Our target was a GIY-YIG catalytic domain-containing protein from Pseudomonadota. The site combined a largely hydrophobic face on its opening helices, a strand and loop leading into a later helix, and its C-terminal tail.

The target's sequence: MNIFSSLLEKQDADKLSRYIEQLVENLVNPINSVPLIRTASFPDKPGVYCIFEREVVIYVGETGSLKARMKDIFRTVNHSFRRSLGKRQFSGVVGVSEANAKTKFPFDVELRLTEYMESNIRVALTPVAIGRKEVEEKIVKKHAPVFNSRGQRGQL

The starting binder, our first parent: SKKKFLKSARFFKKEVLKLIKKKEKEIEKDSSKQNKEQLEILRIMFRLADKLMKYHSEFSEKAQKEILEAFVYFLGGKASKKFKKLIKE

Every structure and binding change here was a computer prediction, not an experimental observation. All mutations were in the binder.

We began with Ile41 to Val, Met45 to Ala, Glu66 to Asp and Ile87 to Ala. On the target, Ile41 had touched Leu16 and Tyr19, Met45 Phe4 and Ile130, and Glu66 Ile3; Ile87 had no steady partner. By the model's reckoning, this variant was a weaker binder than the parent. The shorter side chains lost the target's Leu16 and Phe4, probably leaving the hydrophobic face underfilled.

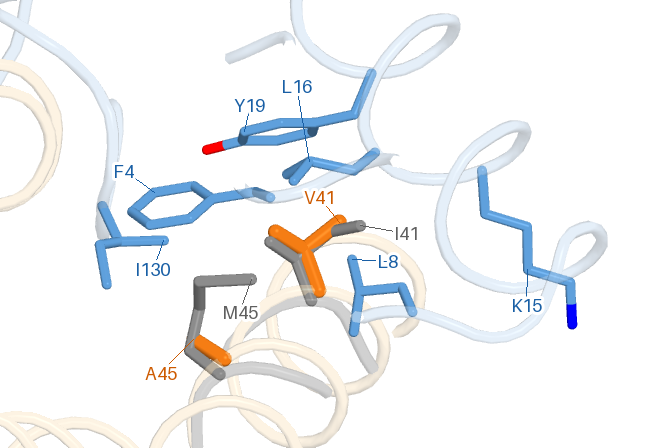
Ile41 to Val and Met45 to Ala near the target's Phe4, Leu16, Tyr19 and Ile130, with old side chains gray, new ones orange and target residues blue. In every panel, a dashed line is a polar contact in that particular model; the text follows the consensus of the predictions, so the two can differ.

Next came Ile41 to Met, Ile44 to Val, Phe59 to Leu and Phe74 to Leu. Besides Ile41's contacts, Ile44 had met the target's Leu8, Asp12 and Lys15, Phe59 its Leu7, and Phe74 its Phe4, Leu16, Ile130, Gly131 and Glu134. The predicted verdict was severe impairment. Leu74 no longer reached Leu16 or Glu134, Val44 lost Lys15, and Leu59 only grazed Leu7, so the damage may have been shared.

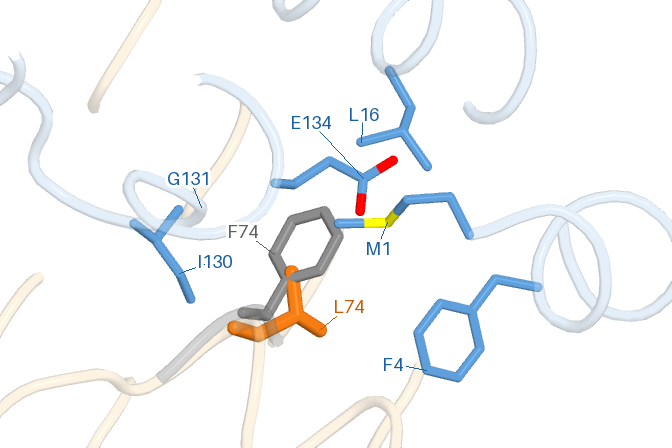
Phe74 to Leu among the target's Phe4, Leu16, Ile130 and Glu134.

Gln38 to Leu was tried alone. The glutamine, in the binder's second helix, had rested against the target's Tyr19 and hydrogen-bonded to the backbone of Pro127 and Ala129. This binder was expected to bind far less avidly than the parent. Leucine kept Tyr19 but could not make those bonds, and the binder's nearby Gln34 lost its own to the target's Thr126 and Pro127. That exposed backbone apparently needed a polar partner.

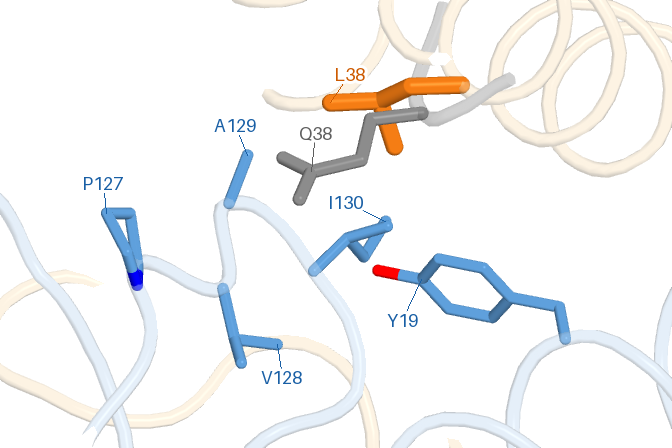
Gln38 to Leu beside the target's Tyr19, Pro127 and Ala129.

Then came Glu26 to Ala, Glu37 to Ala, Leu48 to Ser and Ile87 to Ala. Glu26 had brushed the target's Lys45, Glu37 had leaned on Tyr19, and Leu48 had nestled among Phe4, Leu7 and Leu8. The model reckoned this a much weaker binder. Ser48 retained only Leu7, and Ala37 hardly reached Tyr19. A small polar group in that greasy patch was a plausible cause.

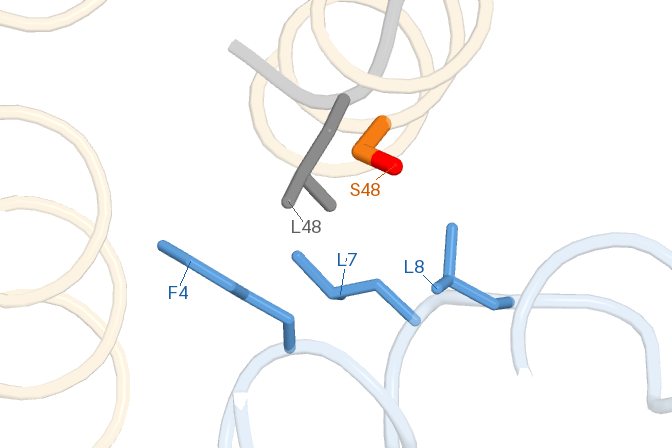
Leu48 to Ser against the target's Phe4, Leu7 and Leu8.

Phe74 to Met changed only the third-helix residue lying between the target's Phe4 and Ile130. With it introduced, the computed verdict was improvement, and this became the parent. Methionine kept those partners and the backbone hydrogen bond to Gly131, though it gave up Leu16 and Glu134. The binder's Ile41 now reached Ile130, and its Glu69 reached Arg153 and Gly154 in the target's tail. Perhaps the flexible, unbranched chain let the surfaces settle together better than either a ring or leucine did.

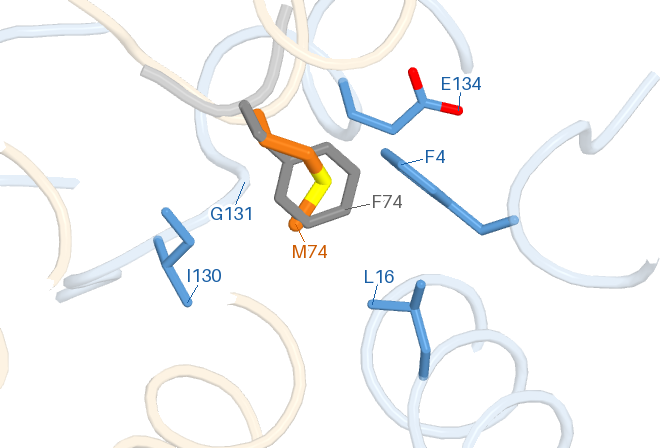
Phe74 to Met near the target's Phe4, Ile130 and Gly131.

The next variant carried Lys22 to Pro, Gln38 to Glu, Lys65 to Arg and Glu66 to Asp. Gln38 had held the target's backbone, while Lys22 had grazed its Pro46, Lys65 had engaged Leu156 and Glu66 had touched Ile3. It was predicted to bind about as avidly as the parent, which stayed. Glu38 hydrogen-bonded to the target's Tyr19 and Ala129, plausibly preserving the polar role that leucine could not fill. Arg65 lost Leu156 at no evident net cost.

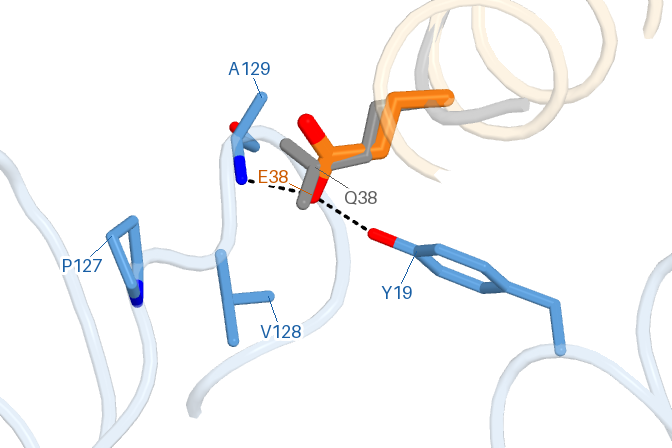
Gln38 to Glu beside the target's Tyr19, Pro127 and Ala129.

Arg47 to Asn, Leu52 to Ala, Phe59 to Arg and Phe71 to Leu followed. Arg47 had formed a salt bridge with the target's Asp12, Leu52 and Phe59 had touched Leu7, and Phe71 Phe4. By the model's reckoning, this was about as good a binder as the parent, and it was not adopted. The salt bridge vanished, but the other replacements kept their partners. The binder's Met45 gained hydrophobic contacts, which may have compensated.

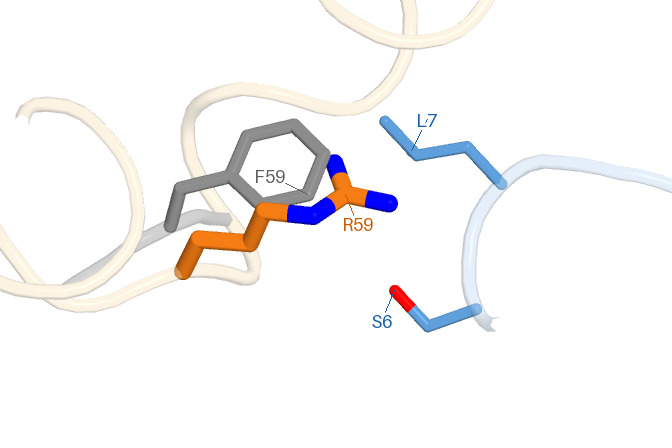
Phe59 to Arg next to the target's Ser6 and Leu7.

Another variant combined Val16 to Met, Leu19 to Gln, Ala70 to Tyr and Met74 to Leu. Val16 had no steady partner, Leu19 had skimmed the target's Ala129 and Ile130, and Ala70, like Met74, had touched Phe4. The predicted verdict was heavy impairment. The binder shifted position, and although Tyr70 hydrogen-bonded to the target's Glu134, Leu74 lost Phe4 and the bond to Gly131. The bulky tyrosine may have displaced the helix.

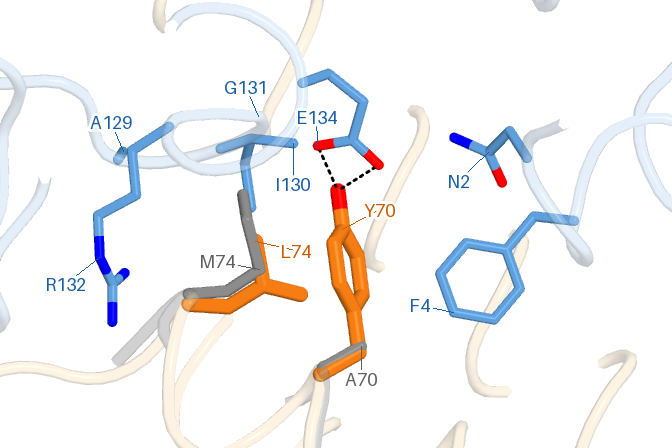
Met74 to Leu and Ala70 to Tyr near the target's Phe4, Gly131 and Glu134, with the old binder laid onto the new pose.

We then saw Glu69 to Gly, Tyr73 to Phe, Met74 to Arg and Leu86 to Ile. Glu69 had held the target's tail, Tyr73 its Lys133, Glu134, Glu137 and Arg153, and Met74 its Phe4 and Ile130; Leu86 had no steady contact. This binder was expected to bind far less avidly. Arg74 formed a salt bridge with Glu134 but lost Ile130, Gly69 released the tail, and Phe73 kept only Lys133. Charge pairing seemed a poor trade for that lost packing.

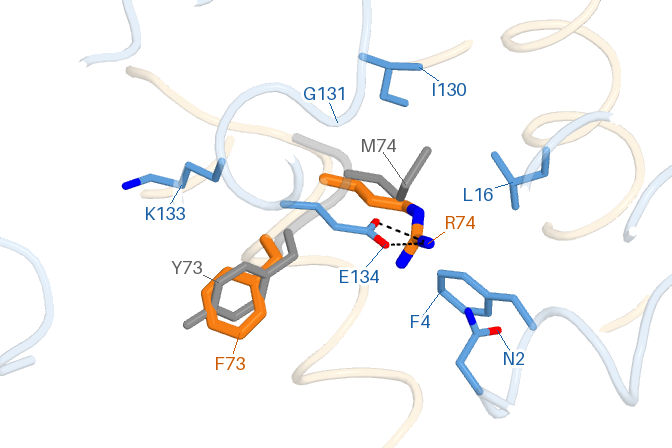
Met74 to Arg and Tyr73 to Phe near the target's Phe4, Ile130, Lys133 and Glu134.

Next were Lys22 to Gln, Gln38 to Tyr, Glu40 to Gly and Lys84 to Met. Lys22 had been marginal and Gln38 a backbone anchor, while Glu40 had paired with the target's Lys15 and Lys84 had sat near its Lys133. The model judged this a much weaker binder. Tyr38 bonded to the target's backbone at Ala129 and Ile130 but lost Pro127. Gly40 removed the salt bridge and, being a poor helix former, may also have loosened the helix.

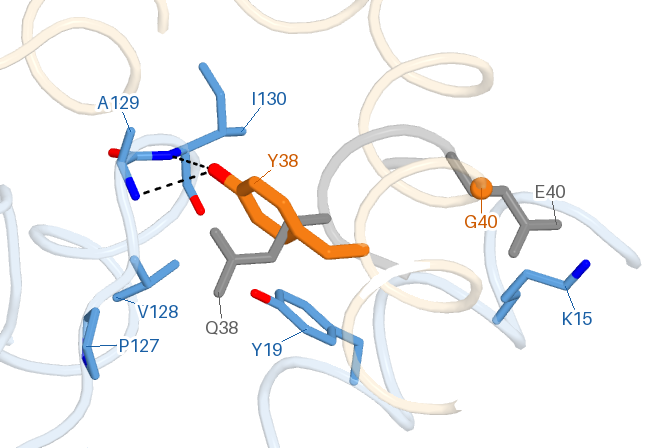
Gln38 to Tyr and Glu40 to Gly near the target's Lys15, Tyr19, Pro127 and Ala129.

Glu40 to Met, Ile44 to Phe, Glu66 to Phe and Glu69 to Asp came together. The old residues had touched, respectively, the target's Lys15, the patch around Leu8, Ile3 and the tail. The computed verdict was severe impairment. Met40 and Asp69 had no steady partners, Phe44 lost Lys15, and the binder's Arg47 parted from Asp12. Aspartate kept the charge at 69 but was probably too short.

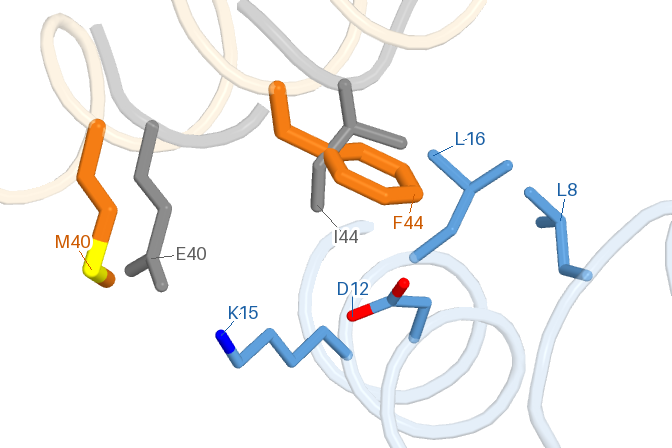
Ile44 to Phe and Glu40 to Met beside the target's Leu8, Asp12 and Lys15.

Then came Gln34 to Asn, Lys51 to Glu, Glu69 to Val and Ala70 to Lys. Gln34 had bonded to the target's Thr126 and Pro127, Lys51 to its Leu7 backbone, and Glu69 to its tail, while Ala70 had faced Phe4. Binding was expected to be far less avid than the parent's. Lys70 gained a salt bridge with Glu134, but the other positions lost their hydrogen bonds, which likely outweighed it.

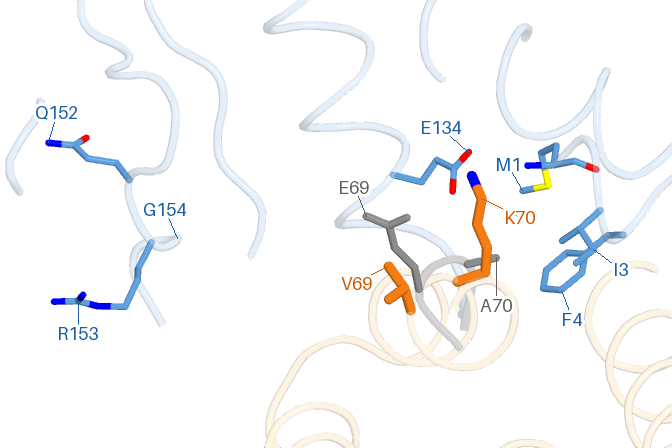
Ala70 to Lys and Glu69 to Val near the target's Phe4, Glu134, Arg153 and Gly154.

Another set was Glu40 to Gln, Glu66 to His, Glu69 to Ala and Ala70 to Ile, at positions facing the target's Lys15, Ile3, tail and Phe4. By the model's reckoning, this variant was weaker than the parent. Gln40 still hydrogen-bonded to Lys15, and His66 and Ile70 kept their partners. Ala69 let go of the tail, a likely contributor, though never tested alone.

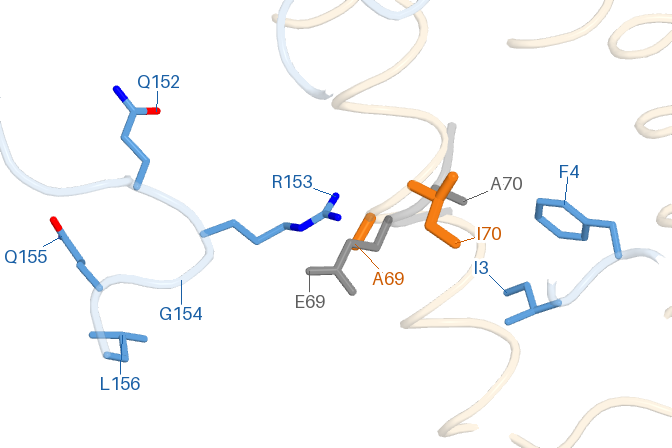
Glu69 to Ala and Ala70 to Ile near the target's Phe4, Arg153, Gly154 and Leu156.

Glu26 to Gln, Ile41 to Arg, Lys65 to Met and Leu75 to Glu followed. Glu26 had paired with the target's Lys45, Ile41 had sat among Lys15, Leu16, Tyr19 and Ile130, Lys65 had held Leu156, and Leu75 had brushed Lys133. The predicted verdict was drastic impairment. The model could not place this binder reliably, so its contacts offered no explanation. One suspect was arginine's charge in a mostly hydrophobic spot beside a lysine.

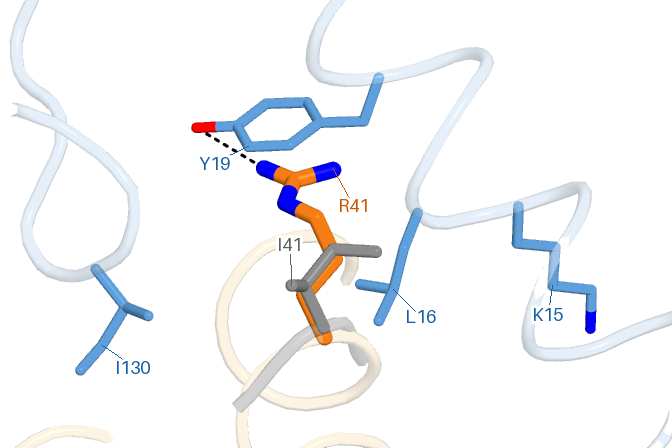
Ile41 to Arg among the target's Lys15, Leu16, Tyr19 and Ile130.

Next came Leu19 to Arg, Ala63 to Lys, Tyr73 to Phe and Lys88 to Ala. Leu19 had only skimmed the target's Ala129 and Ile130, Tyr73 had lain along Lys133, Glu134, Glu137 and Arg153, and the others had no steady partners. This binder was expected to bind more avidly, and it became the parent. Arg19 hydrogen-bonded to the Ala129 backbone despite the like charge of the target's nearby Arg132, and Lys63 reached Ile3. Phe73 lost a hydrogen bond to Arg153 but added one to the Lys133 backbone and touched Gln152. The broader interface probably helped, though no single mutation could claim the credit.

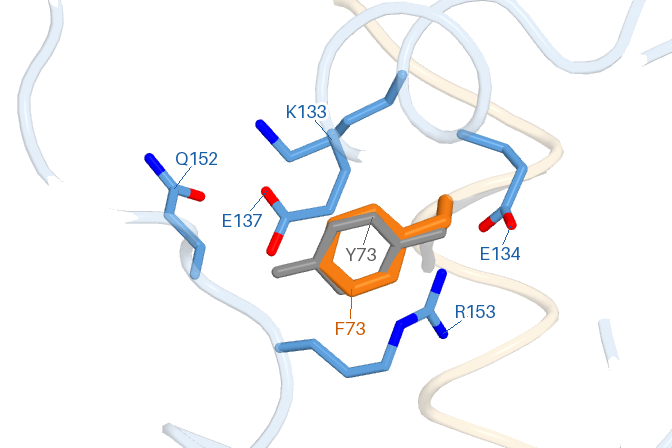
Tyr73 to Phe against the target's Lys133, Glu134, Glu137, Gln152 and Arg153.

Lys84 to Leu altered the fourth helix, where the lysine had bonded to the target's Gln152, touched Leu156 and sat near Lys133. The model reckoned it about as good a binder as the parent, which stayed. Leucine made no steady contact, so lost attraction and relieved repulsion may have cancelled.

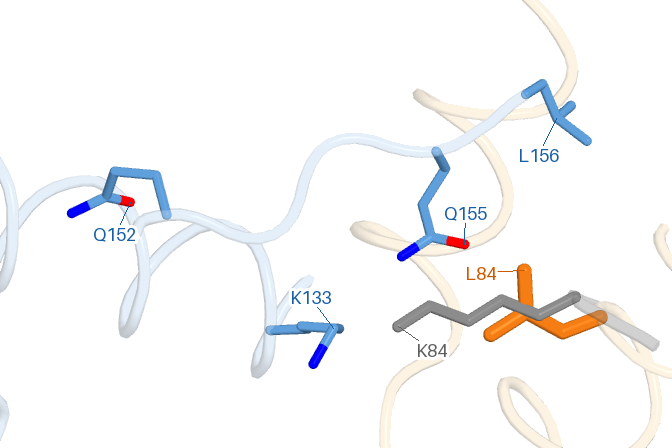
Lys84 to Leu near the target's Lys133, Gln152 and Leu156.

The best design therefore carried Phe74 to Met, Leu19 to Arg, Ala63 to Lys, Tyr73 to Phe and Lys88 to Ala, and was predicted to bind far better than the start.

Its sequence: SKKKFLKSARFFKKEVLKRIKKKEKEIEKDSSKQNKEQLEILRIMFRLADKLMKYHSEFSEKKQKEILEAFVFMLGGKASKKFKKLIAE

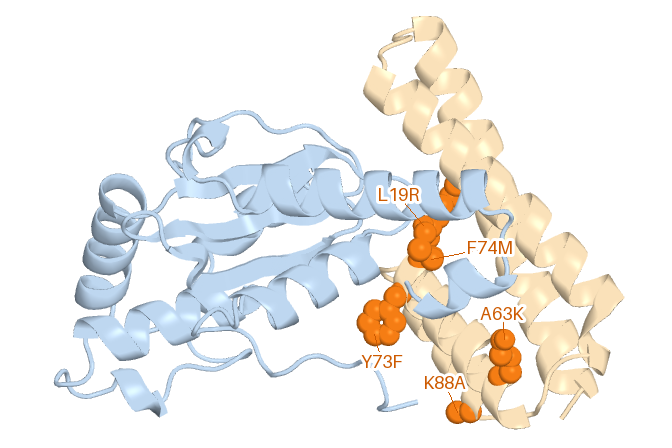
The whole final complex, with the target pale blue, the binder pale orange and the side chains that differ from the start as orange spheres.

So what did this target want? The predictions favored substantial hydrophobic side chains at binder positions 41, 44 and 48, covering the target's opening helices, with methionine at 74 between its Phe4 and Ile130, a small residue at 70 and an aromatic ring at 73. Around these, they favored glutamine at 34 and glutamine or glutamate at 38 for the exposed backbone, and glutamates at 40 and 69 for the target's Lys15 and tail. Binder positions 47, 59, 65 and 84 looked more forgiving.

The clearest thing to avoid was a nonpolar residue like leucine at 38. Variants that shrank the hydrophobic core, put charge into it, enlarged position 70 or shortened position 69 were also disfavored, though those lessons rested on mutations made in combination.